The target is a helix-turn-helix XRE-family like protein: MNVSKIDQFCKLHGLSRTDLEAAAGLSNGAIGKWERSVYGPSISQLMKVARYFKVSVDKLLVEEGGKIE

The starting binder is: SAEEEEAAEDILIKAEHAVSAGGPPDEQEEDAETSIEILKELRARFARRPGAGATLRRIRRLIRELKIKARLVRRKKALQ

In silico complex, binder last:
């Protein structure tokens, strides 16, 4: 699954993937597993990330602001 | 919007996976319960759209299946 939105939010917040995993209550290495799997995160895992960044789940699944039209 | 519809489809696919997914029982239960919450929001969103009958049926089926999943997982945990 494409985890680029998650990486973008990590970069904006000055976090490594490991930092986010710990802060959001995810298992260590979770983001790497999502990246390697067709499925990516479960809904509950995705919601943990969304709650941490205070964004809707939609922001994690779609390309945001890549087009300013 | 097309982006909102794409995100909704991704959510529906993840919910379908949650019905059959394995793993630690606490995570399975949390995933099922969270999926039901999000699916209820999606149901309300699509209820306002003409032509969404198939999507609404898919959402309703998934909620039913996830409630069954959560019940089975809770029963398994109670046997510890």
């Amino acid at each position: 699954m494409n985890v680029s939105k998650i990486d973008q939010f990590c970069k904006l917040h000055g976090l490594s993937r490991t930092d986010l995993e710990a802060a959001a209550g995810l298992s260590n290495g979770a983001i790497g597993k999502w990246e390697r799997s067709v499925y990516g995160p479960s809904i509950s895992q995705l919601m943990k990330v969304a709650r941490y960044f205070k964004v809707s789940v939609d922001k994690l699944l779609v390309e945001e602001g890549g087009k300013i039209e | 919007s097309a982006e909102e519809e794409e995100a909704a489809e991704d959510i529906l696919i993840k919910a379908e996976h949650a019905v059959s997914a394995g793993g630690p029982p606490d995570e399975q239960e949390e995933d099922a319960e969270t999926s039901i919450e999000i699916l209820k929001e999606l149901r309300a969103r699509f209820a306002r759209r003409p032509g969404a009958g198939a999507t609404l049926r898919r959402i309703r089926r998934l909620i039913r299946e996830l409630k069954i999943k959560a019940r089975l997982v809770r029963r398994k945990k109670a046997l510890q």

All structures and changes in binding described here are computed predictions, and none has been checked by measurement.

Due to leucine in place of the binder's Lys14, the predicted interaction is undermined. From the first helix, the lysine hydrogen-bonds to the backbone of target Tyr39 and Pro41 and rests against target Ile43 and Leu46. Leucine offers hydrocarbon but no side-chain hydrogen bonds, which may be why the variant cannot be placed reliably on the target. The starting design remains the incumbent, the best so far and the basis for the next variant.

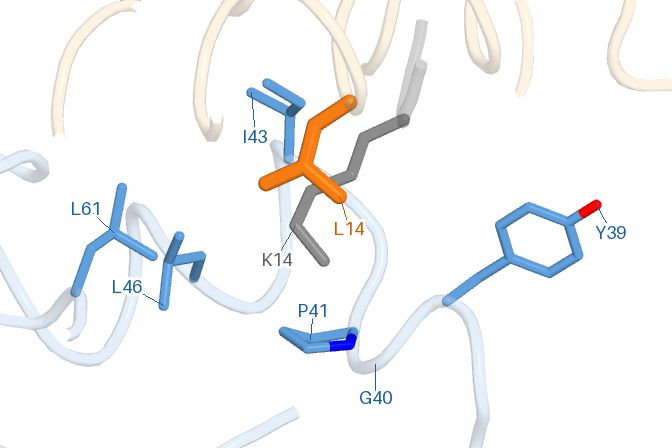
Leucine in place of Lys14 near target Tyr39, Pro41, Ile43 and Leu46, with the old side chain gray, the new one orange and target residues blue. In every panel, a dashed line is a polar contact in that particular model; the text follows the consensus of the predictions, so the two can differ.

For the binder carrying glutamine in place of Glu6, the modelled association is favored over the incumbent. The glutamate, on the first helix, has no steady partner, and the glutamine only grazes target Glu63. Removing a negative charge near that acidic residue may help in this sequence, though so faint a contact explains little. Gln6 is carried forward.

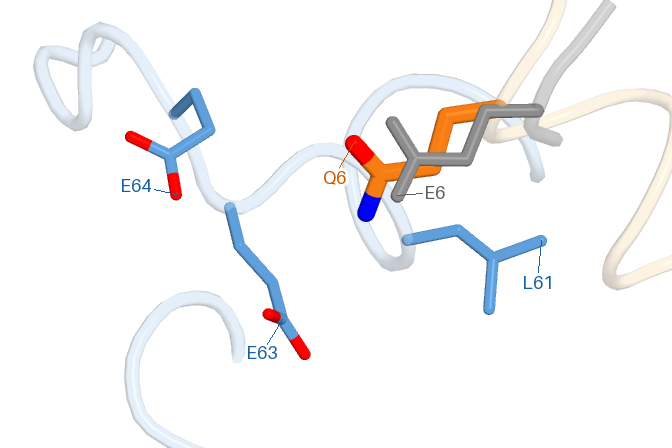
Glutamine in place of Glu6, with target Leu61, Glu63 and Glu64.

Predicted affinity with isoleucine in place of Lys14 stands far below that of the incumbent. No dependable binding arrangement emerges. Like leucine, isoleucine cannot replace the hydrogen bonds to the backbone of target Tyr39 and Pro41, which suggests that a hydrophobic side chain alone is not enough here.

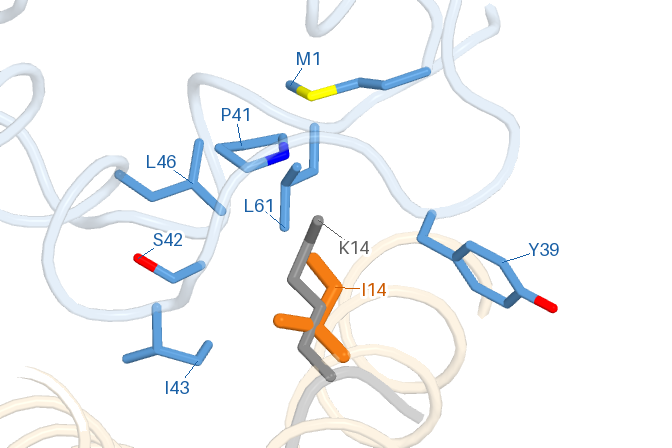
Isoleucine in place of Lys14, among target Tyr39, Pro41, Ile43 and Leu46.

In models of the complex, the variant with alanine in place of Asp31 binds far less favorably than the incumbent. On the second helix, the aspartate hydrogen-bonds to the backbone of target Ile43 and Ser44. These residues begin a helix, where exposed amide groups typically welcome a carboxylate. Alanine's methyl group cannot accept those bonds, a likely reason the binder's position becomes uncertain.

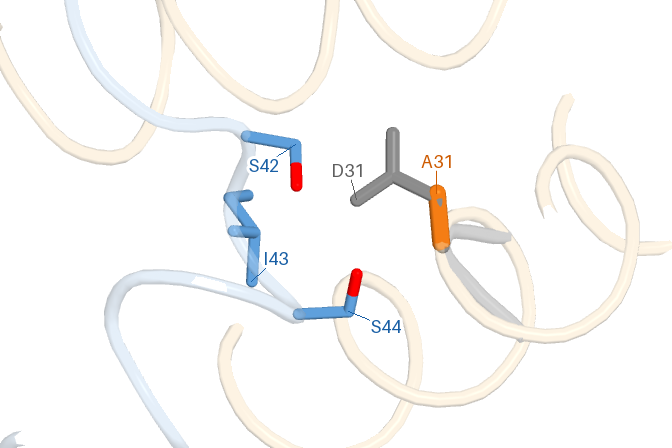
Alanine in place of Asp31, laid onto the incumbent's pose beside target Ser42, Ile43 and Ser44.

For binding to the target, tyrosine in place of Thr34 is predicted to be of little consequence. The threonine, on the second helix, lies against target Ile43, Ser44 and Met47. Tyrosine keeps the latter two, loses Ile43, and reaches target Arg51 with both packing and a hydrogen bond. The gain and loss may roughly cancel, and Thr34 stays.

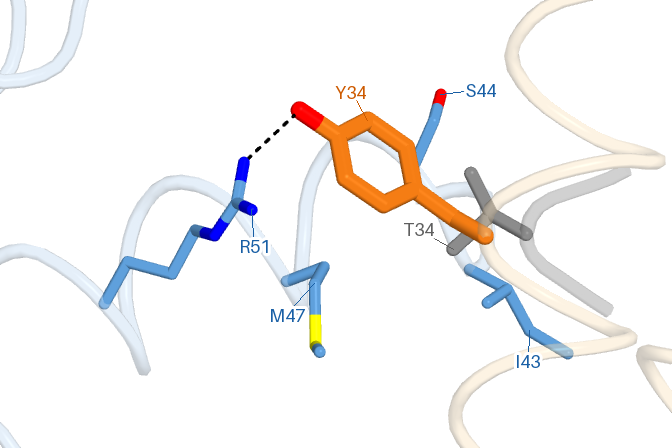
Tyrosine in place of Thr34, with target Ile43, Ser44, Met47 and Arg51.

Due to isoleucine in place of both Lys14 and Thr34, the computed interaction is severely undermined. Both original residues touch target Ile43, one from each helix, and the variant has no well-defined place on the target. The edit at position 14 is very damaging alone and could account for the result, so the effect of Ile34 remains unknown.

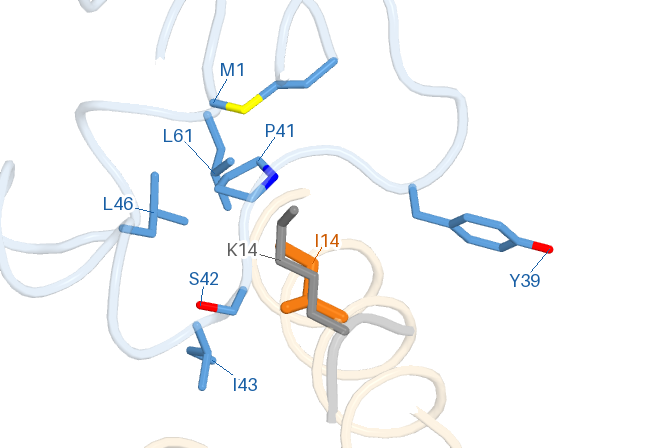
Isoleucine in place of Lys14, with target Tyr39, Pro41, Ser42, Ile43 and Leu46.

For the binder carrying tyrosine in place of both His17 and Arg45, the predicted association is strongly disfavored relative to the incumbent. His17, on the first helix, leans on target Tyr39, while Arg45, on the second, forms a salt bridge with target Asp58. A neutral tyrosine cannot reproduce that charge pair, but the new contacts are unresolved and neither edit is tested alone.

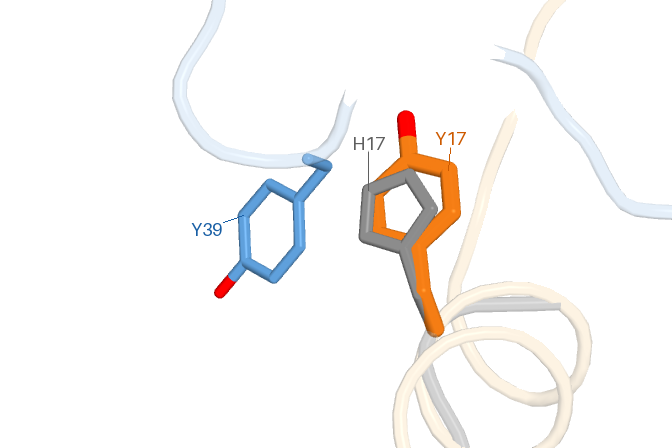
Tyrosine in place of His17, overlaid on the incumbent's pose next to target Tyr39.

Expected affinity with glutamate in place of Ala15 stands far below that of the incumbent. This small first-helix residue just brushes target Ile43, and the variant yields no trustworthy complex. A longer, charged side chain probably fits poorly beside that hydrophobic residue. A light contact need not mean there is room to spare.

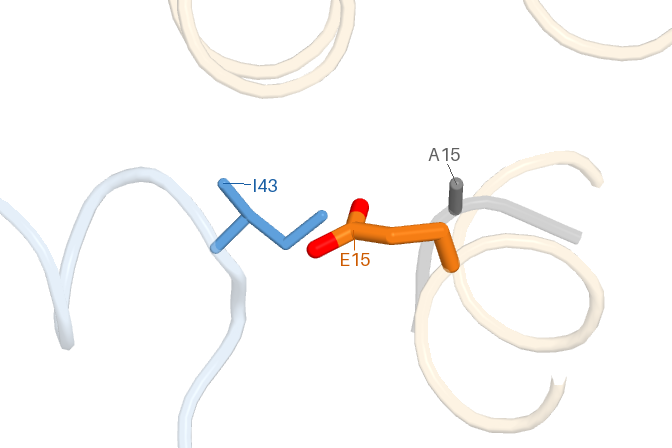
Glutamate in place of Ala15, laid onto the incumbent's pose by target Ile43.

When the complex is modelled, the variant with lysine in place of Glu3 and alanine in place of Lys14 binds far less favorably than the incumbent. Glu3, near the binder's amino terminus, rests on target Val62. The variant's placement is unclear. Losing Lys14's hydrogen bonds and packing is a plausible cause, given the other edits there, but the charge reversal may contribute.

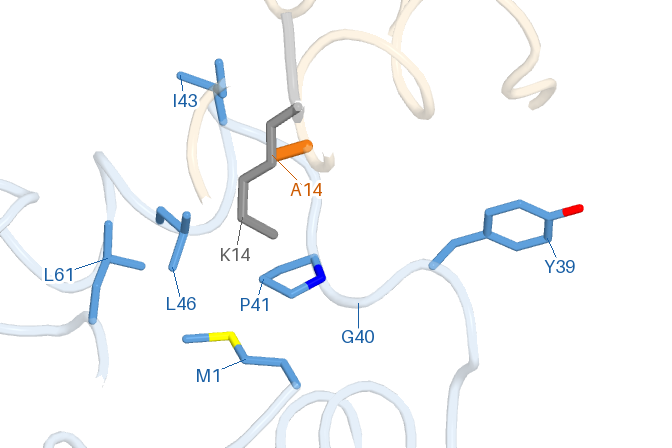
Alanine in place of Lys14, with target Tyr39, Pro41, Ile43 and Leu46.

For predicted binding, arginine in place of Glu3 together with serine in place of Glu30 is harmful. At position 3, packing against target Val62 dwindles to a glancing touch. At position 30, on the second helix, packing against target Ser44 gives way to a backbone hydrogen bond with that residue. Reduced packing or the more positive charge could be responsible, and the two edits cannot be separated.

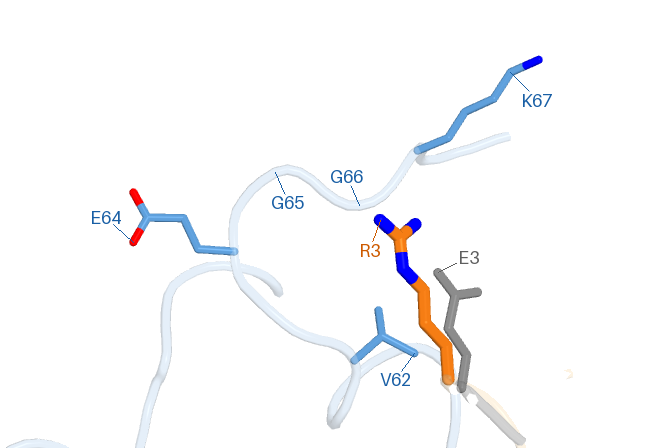
Arginine in place of Glu3, near target Val62, Glu64 and Lys67.

Due to methionine in place of Ser35, the modelled interaction is greatly weakened. The serine, on the second helix, makes only marginal contact with target Ile43, and with methionine the binder finds no convincing fit. As at position 15, a larger side chain may crowd Ile43, even though this one is hydrophobic.

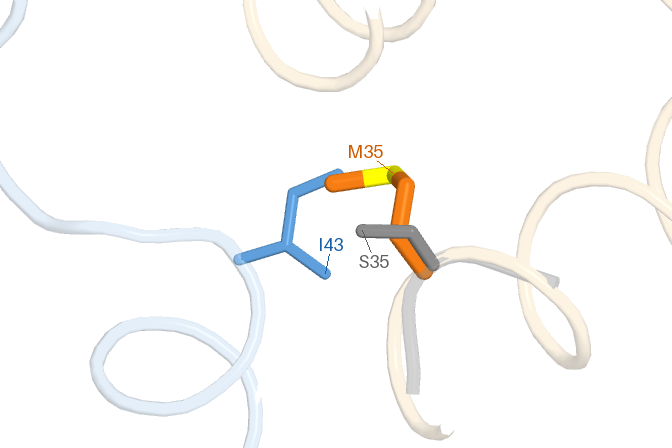
Methionine in place of Ser35, superimposed on the incumbent's pose with target Ile43.

For the binder carrying methionine in place of Ile13 and glutamine in place of Asp31, the computed association is heavily disfavored relative to the incumbent. Ile13, on the first helix, contacts target Tyr39. Glutamine can hydrogen-bond, but it is neutral and longer than aspartate, so it may match the backbone of target Ile43 and Ser44 poorly. With two edits and an uncertain structure, the cause stays open.

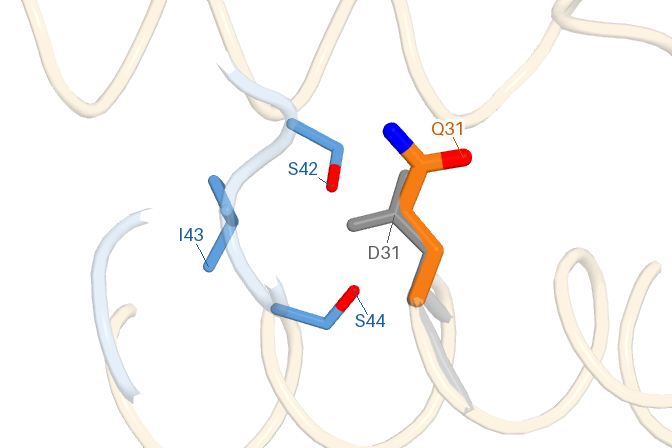
Glutamine in place of Asp31, laid onto the incumbent's pose near target Ser42, Ile43 and Ser44.

Predicted affinity with valine in place of Asp10 and threonine in place of Asp31 stands far below that of the incumbent. Asp10, on the first helix, lies against target Leu61, and neither new residue can be located with confidence. Threonine's hydroxyl may be a poor substitute for the carboxylate that binds the target backbone, so this result says little about Val10 itself.

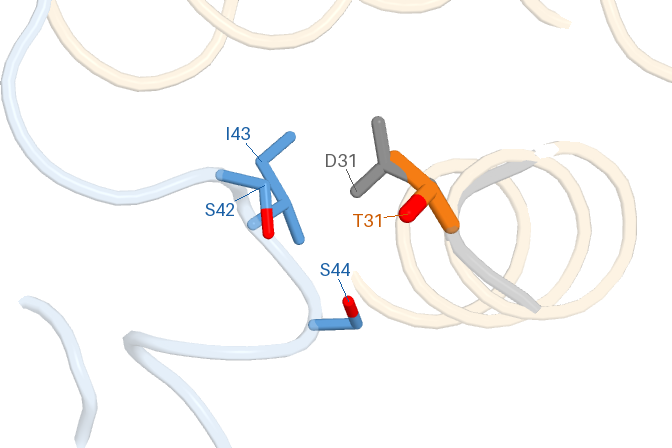
Threonine in place of Asp31, overlaid on the incumbent's pose with target Ser42, Ile43 and Ser44.

In the computed complex, the variant with arginine in place of Glu30 binds far less favorably than the incumbent. The glutamate touches target Ser44 and, in the starting design, also pairs with target Lys48. Arginine would bring a positive charge near that lysine. Repulsion is a reasonable inference, although the variant's geometry is too uncertain to show it.

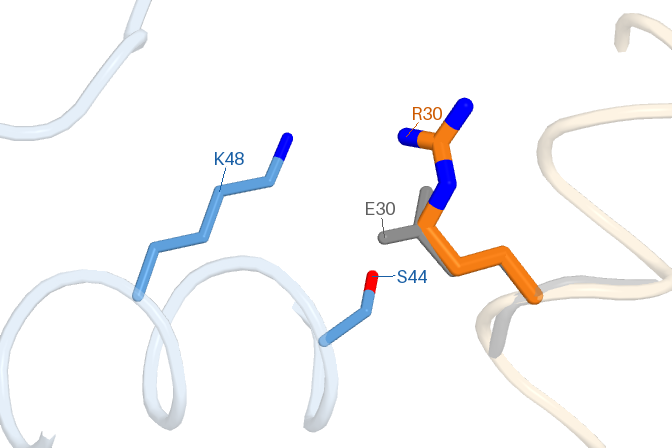
Arginine in place of Glu30, set onto the incumbent's pose beside target Ser44 and Lys48.

For binding to the target, threonine in place of Glu3 combined with isoleucine in place of His17 is expected to be harmful. The original residues meet target Val62 and Tyr39 respectively, at opposite ends of the first helix's contact surface. No clear binding mode results. Histidine's flat ring may suit Tyr39 better than a branched side chain does, but either edit could cause the loss.

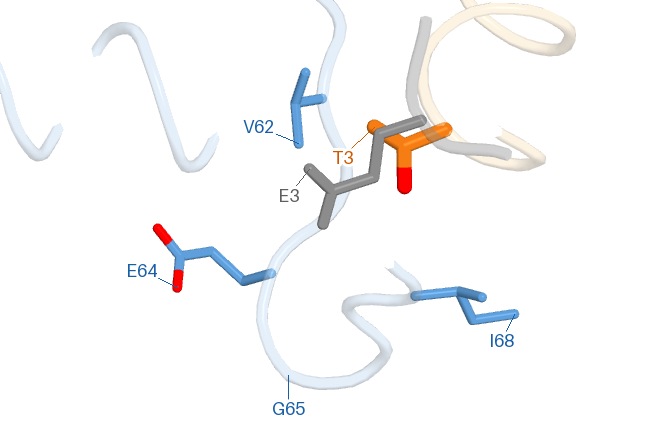
Threonine in place of Glu3, with target Val62, Glu64 and Ile68.

Due to glutamine in place of Asp10, the predicted interaction is greatly reinforced. Both residues lie against target Leu61, so no new partner explains the gain. A longer, neutral side chain may cover that leucine at a lower cost in shed water, and it removes a negative charge near an acidic stretch of the target. The new incumbent carries Gln6 and Gln10.

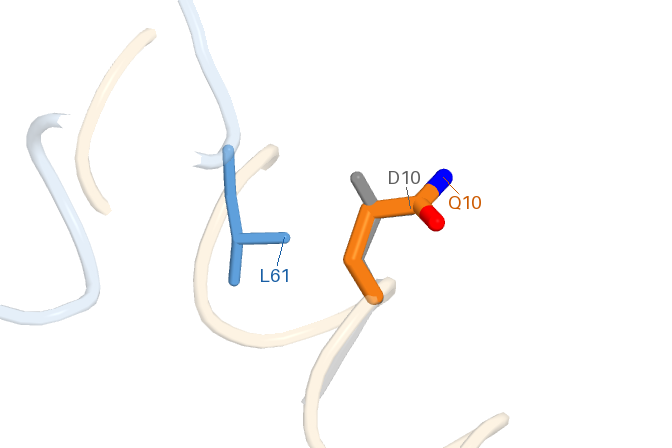
Glutamine in place of Asp10, beside target Leu61.

For the binder carrying histidine in place of Gln6 and arginine in place of Ala7, the modelled association is strongly disfavored relative to the incumbent. Position 6 moves from target Val62, its partner in the incumbent, to target Glu63 and Glu64. Arg7 keeps alanine's contact with target Asp58, adds target Leu61 and forms a salt bridge with Glu63. Elsewhere, the binder's Gln10 gains a hydrogen bond to the backbone of target Val62, and its Ile38 shifts from target Val57 to Met47. These apparently useful contacts do not explain the loss, though fitting arginine into an alanine's space may strain the interface.

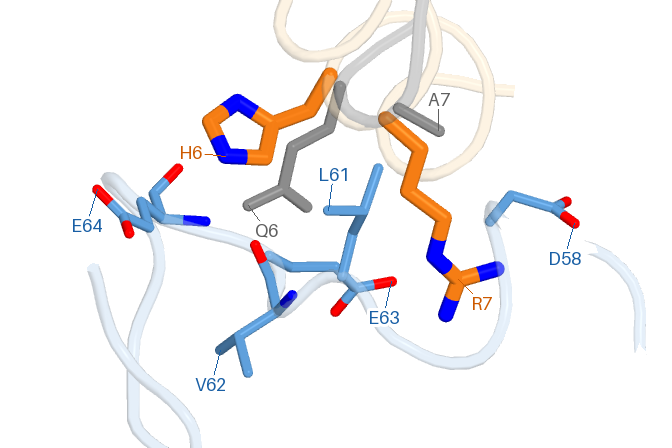
Histidine in place of Gln6 and arginine in place of Ala7, with target Asp58, Leu61, Val62, Glu63 and Glu64.

Computed affinity with tyrosine in place of Glu30 and methionine in place of Asp31 stands far below that of the incumbent. Both acidic residues facing target Ser44 become bulky and uncharged, and the binder settles into no reliable position. Methionine is unlikely to keep the hydrogen bonds to the backbone of target Ile43 and Ser44. That fits the other losses at position 31, though tyrosine may add to the damage.

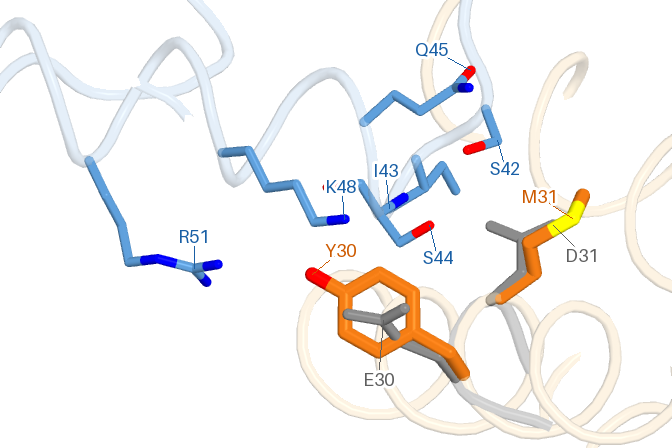
Tyrosine in place of Glu30 and methionine in place of Asp31, laid onto the incumbent's pose near target Ser42, Ile43, Ser44 and Lys48.

For predicted binding, glutamate in place of Gln6 together with valine in place of Ile38 is beneficial. Position 6 stays against target Val62. On the second helix, the smaller valine keeps target Ile43 and exchanges target Val57 for Met47, while the binder's Glu30 regains its salt bridge with target Lys48. The helix may be seating a little differently, but neither edit can be credited alone. Both are kept, so the earlier advantage of Gln6 either depends on its surroundings or is outweighed here.

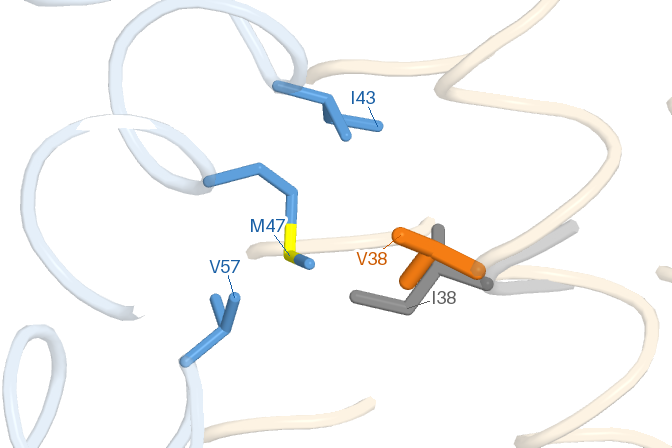
Valine in place of Ile38, with target Ile43, Met47 and Val57.

This last variant is the best overall and is predicted to bind far better than the start, with a confidently modelled interface. Since position 6 is glutamate again, it differs from the start only by Gln10 and Val38.

Its sequence is: SAEEEEAAEQILIKAEHAVSAGGPPDEQEEDAETSIEVLKELRARFARRPGAGATLRRIRRLIRELKIKARLVRRKKALQ

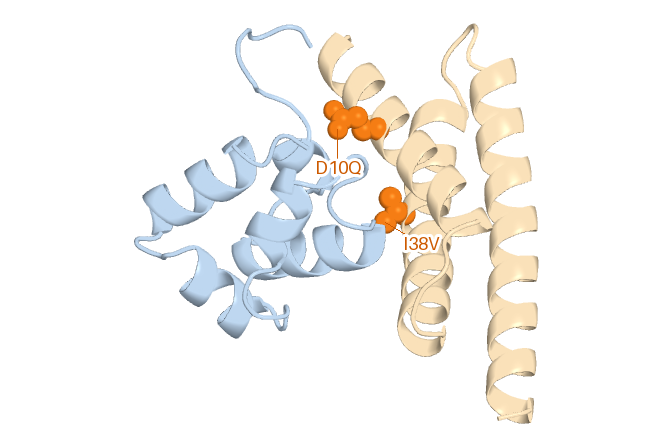
The whole final complex, with the target pale blue, the binder pale orange and the side chains that differ from the start as orange spheres.

The predictions favor a binder that holds the target's backbone with two polar side chains: lysine at 14 for target Tyr39 and Pro41, and aspartate at 31 for target Ile43 and Ser44. Every variant replacing either fares worse. Neutral glutamine at 10, against target Leu61, gives the clearest single gain, and in the final model it also hydrogen-bonds to that residue's backbone.

Around these, the favored design packs Ile11 against target Val57 and Leu61, His17 against target Tyr39, and the compact Thr34 and Val38 against target Ile43 and Met47, with tyrosine tolerated at 34. Its charges complement the target's, with Glu30 facing target Lys48 and Arg45 facing target Asp58.

The predictions argue against hydrophobic replacements at 14, a positive charge at 30, and long side chains at 15 or 35, where small residues flank target Ile43. On the weaker evidence of paired edits, they also favor leaving Glu3, Ala7, His17 and Arg45 as they are.